Engineer: The site on ThiS, a bacterial sulfur carrier protein, mixes exposed hydrophobic side chains with charged residues and loop backbone. How does a helical minibinder cover the greasy parts without stranding polar groups away from water?

The target sequence: MRLNGKTVTLEKEQTLFAFLATEQFDCKSIAVERNGVIVPKAEYENIRLSDQDTLEIVRFVGGG

The starting binder: SLNAEFADVVSRVTEENFDEIARRARAVLREHAGGSFEDAVEEVERRFEEGFEVLDEEEREDGEENRREIEEAKRRLRRRRRVVARVIAALQ

Analyst: At the start, binder helix 3 lies against target V37, I38 and P40, helix 4 meets F60 and E33, and helix 1 reaches N35. All structures here are modeled, so every effect on binding is a prediction rather than a measurement. Each variant is compared with the working design, the best one up to that point.

Engineer: Is the binder swap D62K likely to harm binding?

Analyst: No, it is predicted to help greatly. In helix 3, D62 only grazes target G62. The longer lysine hydrogen bonds to the backbone of target K28 and rests on F60, while binder E65 picks up target V61. Lysine probably suits this spot by offering a hydrocarbon stem with a polar tip. K62 enters the working design.

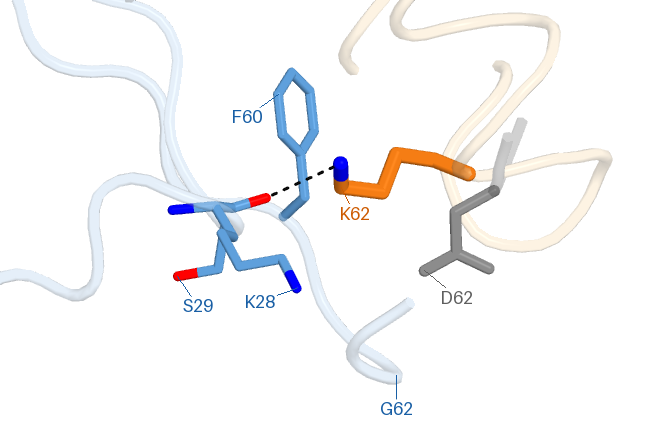
D62K near target K28, F60 and G62, with the old side chain gray, the new one orange and target residues blue. The close-ups each come from a single predicted structure, whose polar contacts are dashed; a bond that most other predictions lack is treated as absent in the text.

Engineer: Gain, loss or no change from A73L?

Analyst: A large predicted gain. A73, in helix 4, has no lasting contact with the target, whereas leucine reaches target V58 and F60, plausibly filling a hydrophobic gap. Binder E69 moves from target F60 to V58, and binder D8 gains a salt bridge with target R34. L73 is carried forward.

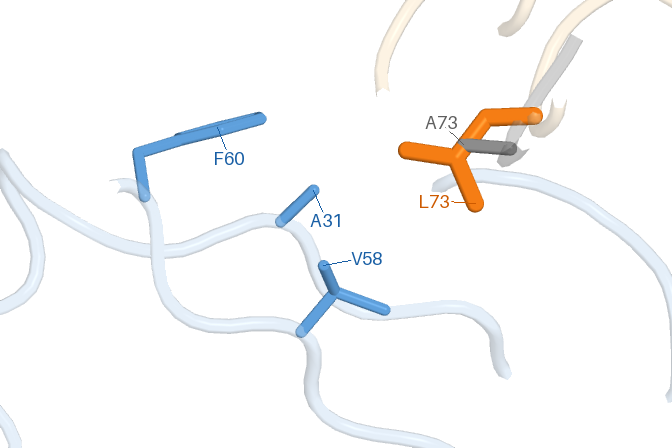
A73L beside target A31, V58 and F60.

Engineer: Is the R80M variant worth synthesizing if I want tighter binding?

Analyst: No, it is expected to bind far worse. R80, in helix 4, forms a salt bridge with target E33 and lies against G36. The variant has no reliable bound arrangement, so I can only infer that an uncharged side chain suits this polar spot poorly.

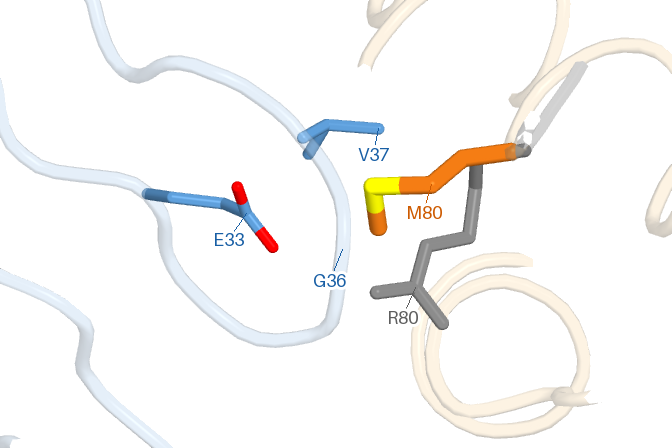
R80M laid onto the working design's pose, near target E33, G36 and V37.

Engineer: Does the I70M variant lose affinity?

Analyst: Yes, predicted affinity falls sharply. Either side chain touches target F60 from helix 4, so that contact doesn't explain it. Farther off, binder D8 loses target R34 and binder F48 loses target V37. Perhaps the stiffer, branched isoleucine seats the binder better.

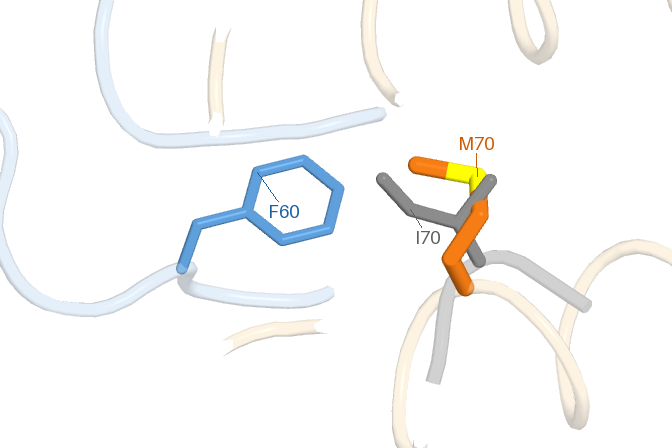
I70M against target F60.

Engineer: Would G51F be a gain or a loss?

Analyst: A heavy loss, as modeled. G51, in helix 3, just brushes target I38, and with phenylalanine the binder finds no convincing placement. There may be no room for a ring where the helix passes the target.

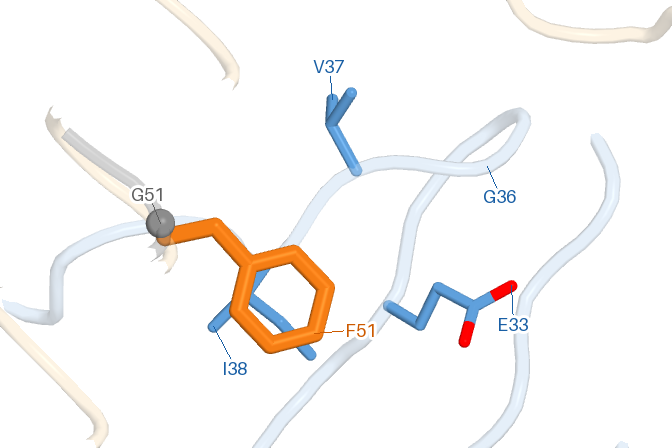
G51F superimposed on the working design's pose, near target E33, V37 and I38.

Engineer: Are R12L and G51A together likely to be harmful?

Analyst: Yes, the prediction is much worse. R12, in helix 1, hydrogen bonds to target N35 and the Q52 backbone. Leucine still touches N35 but loses those bonds. Binder A51 settles against target I38, while binder R80 loses its salt bridge with target E33. Neither swap can be blamed alone.

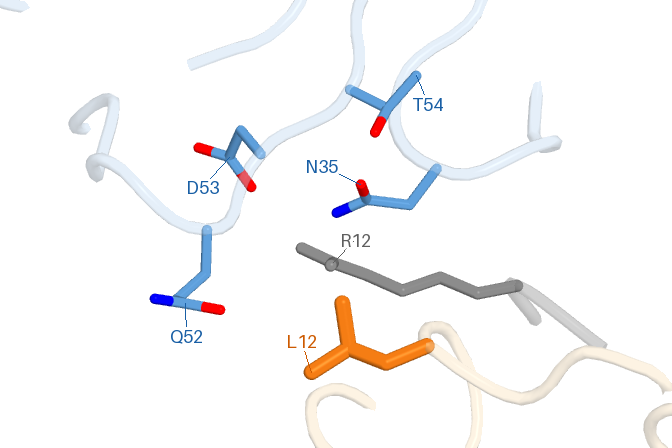
R12L near target N35, Q52 and D53.

Engineer: Gain, loss or no change from L55F?

Analyst: A large computed loss. L55, in helix 3, sits on target I38, and the variant has no dependable pose. Phenylalanine is also hydrophobic, so the likely trouble is its broader, rigid shape.

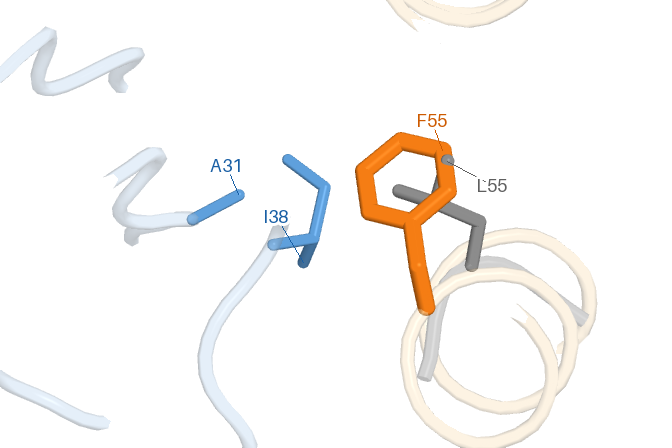
L55F laid onto the working design's pose, beside target A31 and I38.

Engineer: Is R47K worth making for tighter binding?

Analyst: Probably not; predicted binding is about the same. R47, in helix 3, leans on target V37 but sits near the positive R34. Lysine avoids that like-charge encounter and only skims V37, so the effects may cancel. The working design keeps R47.

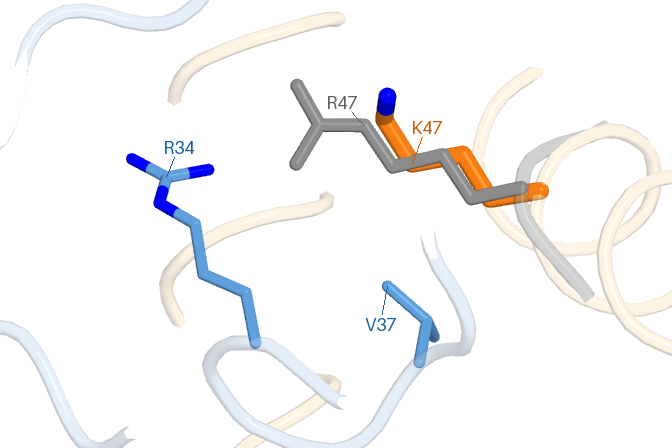
R47K near target R34 and V37.

Engineer: Does the R12A variant lose affinity?

Analyst: No, modeled affinity is preserved. Arginine's hydrogen bonds go, but alanine still touches target N35 and bonds with it backbone to backbone. Binder L77 also gains target V37. The long side chain appears dispensable, though without an improvement R12 stays.

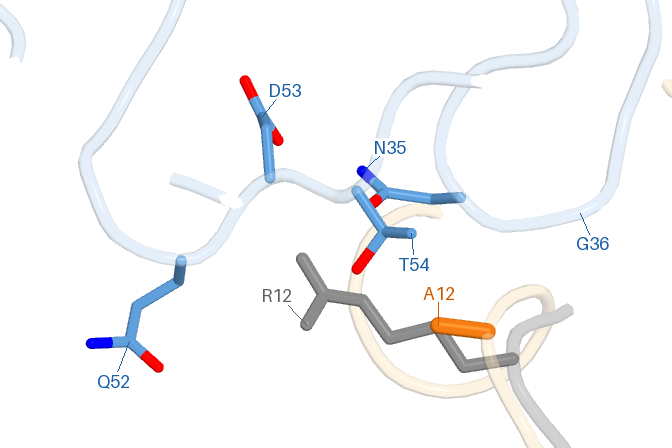
R12A beside target N35, G36 and Q52.

Engineer: Would R12G be a gain or a loss?

Analyst: Neither, by prediction. Glycine gives up the packing against target N35 as well, yet makes the same kind of backbone hydrogen bond as alanine. That suggests the main chain can provide enough contact here. The working design is unchanged.

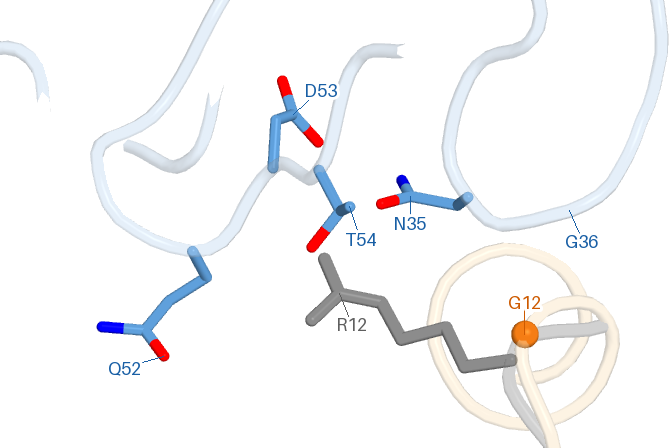
R12G beside target N35, G36 and Q52.

Engineer: Is G51V with L73M likely to hurt binding?

Analyst: Yes, it is expected to hurt badly. Valine engages target E33, V37 and I38, where glycine hardly touched. Methionine keeps target V58 but trades F60 for E33 and E56. The binder shifts, and helix 1 loses its salt bridge to target R34 and hydrogen bonds to N35. New contacts can evidently cost old ones, though either swap might be responsible.

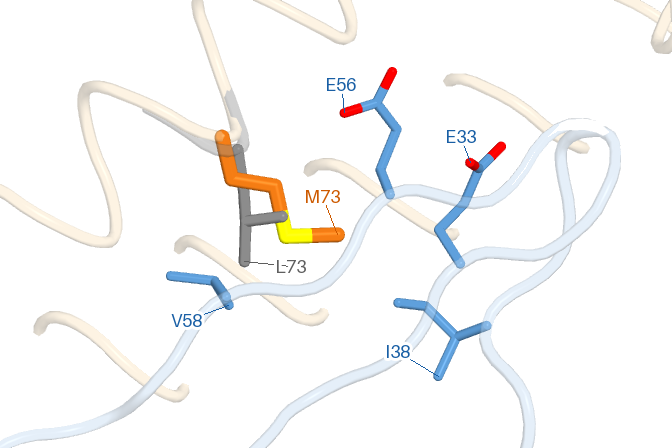
L73M near target E33, E56 and V58, with the old binder laid onto the new pose.

Engineer: Gain, loss or no change from S11W?

Analyst: A steep predicted loss. S11, in helix 1, hydrogen bonds to the backbone of target N35. Tryptophan bonds to the G36 backbone instead and covers G36 and V37, but binder D8 loses target R34, and binder R12 no longer rests on target N35. The bulky ring may nudge helix 1 out of place.

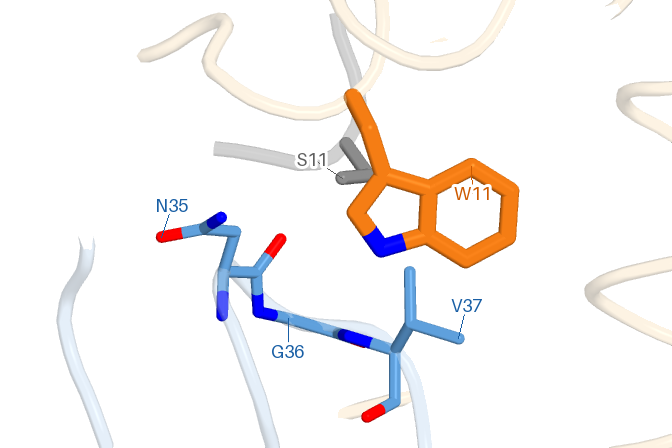
S11W near target N35, G36 and V37.

Engineer: Does R12F merit synthesis as a tighter binder?

Analyst: No, its computed binding is far weaker. Phenylalanine touches target N35 without arginine's hydrogen bonds or the backbone bond seen with alanine and glycine. Binder D8 and S11 also lose their links to target R34 and N35. A bulky nonpolar group may block close approach while offering no polar contact in return.

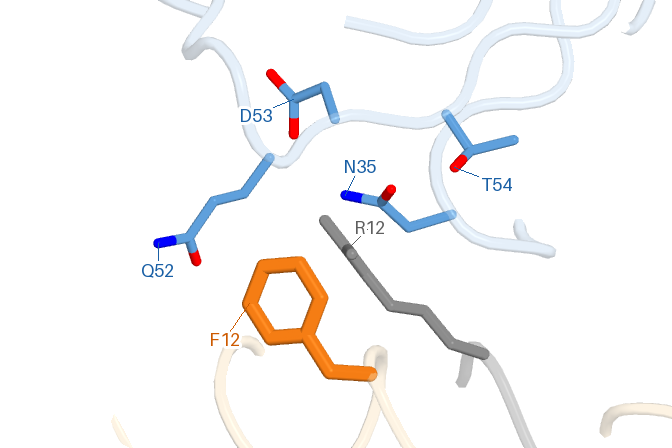
R12F near target N35, Q52 and D53.

Engineer: Does the variant with D8H and L55I lose affinity?

Analyst: Yes, a great deal in the prediction. In helix 1, histidine gives up the salt bridge to target R34 and merely grazes N35. Isoleucine, branching nearer the backbone than leucine, scarcely reaches target I38. Both a charge pair and hydrophobic packing suffer, and their shares can't be separated.

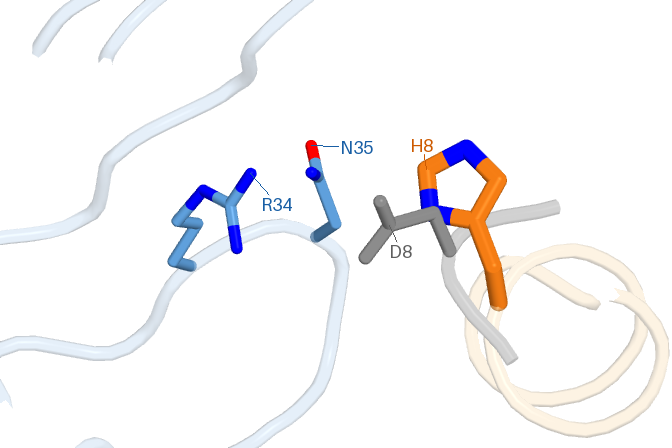
D8H beside target R34 and N35.

Engineer: Would E69L with R80K be a gain or a loss?

Analyst: A predicted gain. In helix 4, E69 touches target V58, while leucine spans V58 and F60, plausibly a better match for that greasy surface. K80 lacks the salt bridge to target E33, but stays against G36 and hydrogen bonds to the N35 backbone. Binder S11 and R12 lose hydrogen bonds, while binder N66 gains packing against target V61. The credit belongs to the pair, and both swaps join the working design.

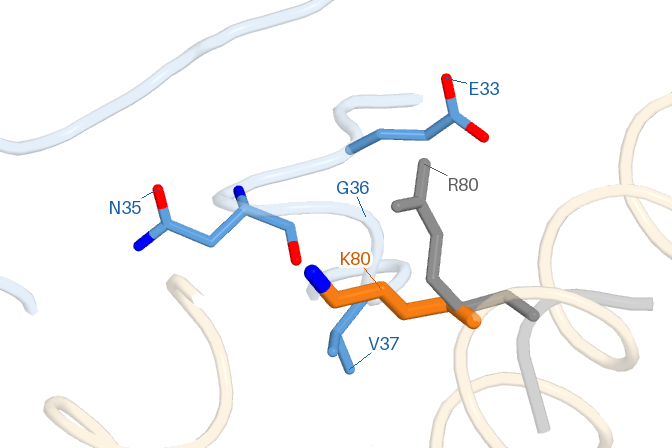
R80K near target E33, N35 and G36.

Engineer: Are E65Y and N66L likely to be harmful together?

Analyst: Yes, severely so in the model. In helix 4, E65 touches target V61, and N66 lies against F60 and V61 while hydrogen bonding to the V61 backbone. The variant yields no trustworthy pose. Leucine's side chain can't make that bond and tyrosine may crowd the loop, but both explanations are inferences.

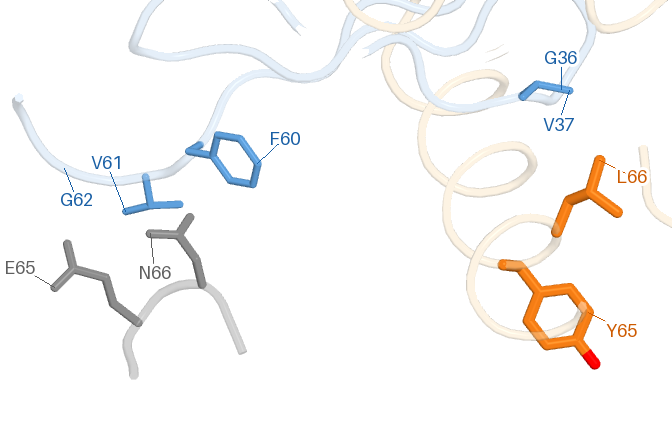
E65Y and N66L laid onto the working design's pose, with target F60, V61 and G62.

Engineer: Gain, loss or no change from R12H with G51L?

Analyst: A large predicted loss, with no credible placement on the target. In the working design, R12 now touches target N35 and Q52 and forms a salt bridge with D53, while G51 just reaches target I38. Crowding at binder position 51 would fit the other variants there, but histidine could contribute too.

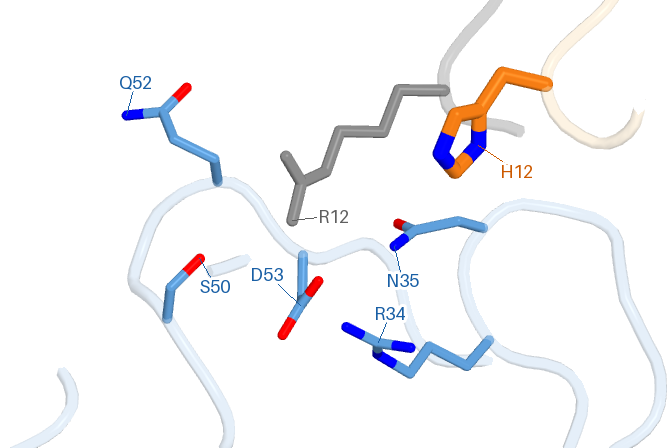
R12H near target R34, N35, Q52 and D53.

Engineer: Which design comes out best overall?

Analyst: The one carrying D62K, E69L, A73L and R80K. It is predicted to bind far better than the start, and its interface is modeled with confidence.

Its sequence: SLNAEFADVVSRVTEENFDEIARRARAVLREHAGGSFEDAVEEVERRFEEGFEVLDEEEREKGEENRRLIEELKRRLRRKRRVVARVIAALQ

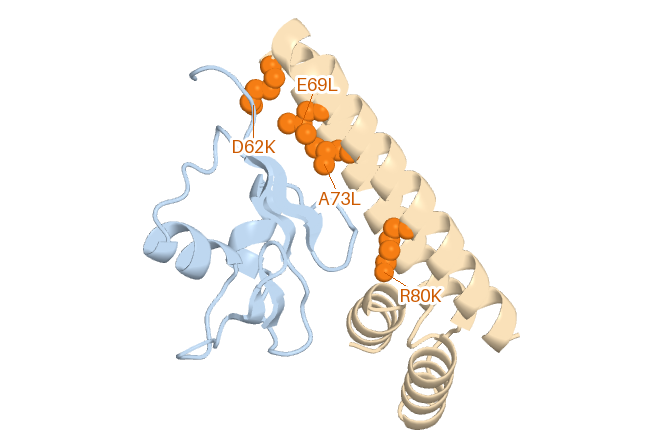
The final complex, with the target pale blue, the binder pale orange and side chains that differ from the start as orange spheres.

Engineer: So what does this target want from a binder?

Analyst: The predictions favor aliphatic cover for target V58 and F60, supplied by binder L73, I70 and L69, the last supported only alongside K80. Binder V54 and L55 cover target I38, and binder F48 and L77 cover target V37. Shape seems to matter as much as greasiness, since methionine at 70 and phenylalanine at 55 both fare badly.

Around that core, they favor polar side chains that reach the target's backbone, as binder K62, N66 and K80 do. Salt bridges join binder D8, E58 and R76 to target R34, K41 and E33, respectively. Binder position 80 appears to prefer a positive residue, with or without a bridge to target E33.

They also favor keeping glycine at binder position 51, although only phenylalanine is tried there alone. Position 12 accepts arginine, alanine or glycine, and 47 accepts arginine or lysine. The swaps to avoid are those that put large aromatic rings at binder positions 11, 12, 51 and 55, or replace E65 and N66 together with greasier side chains.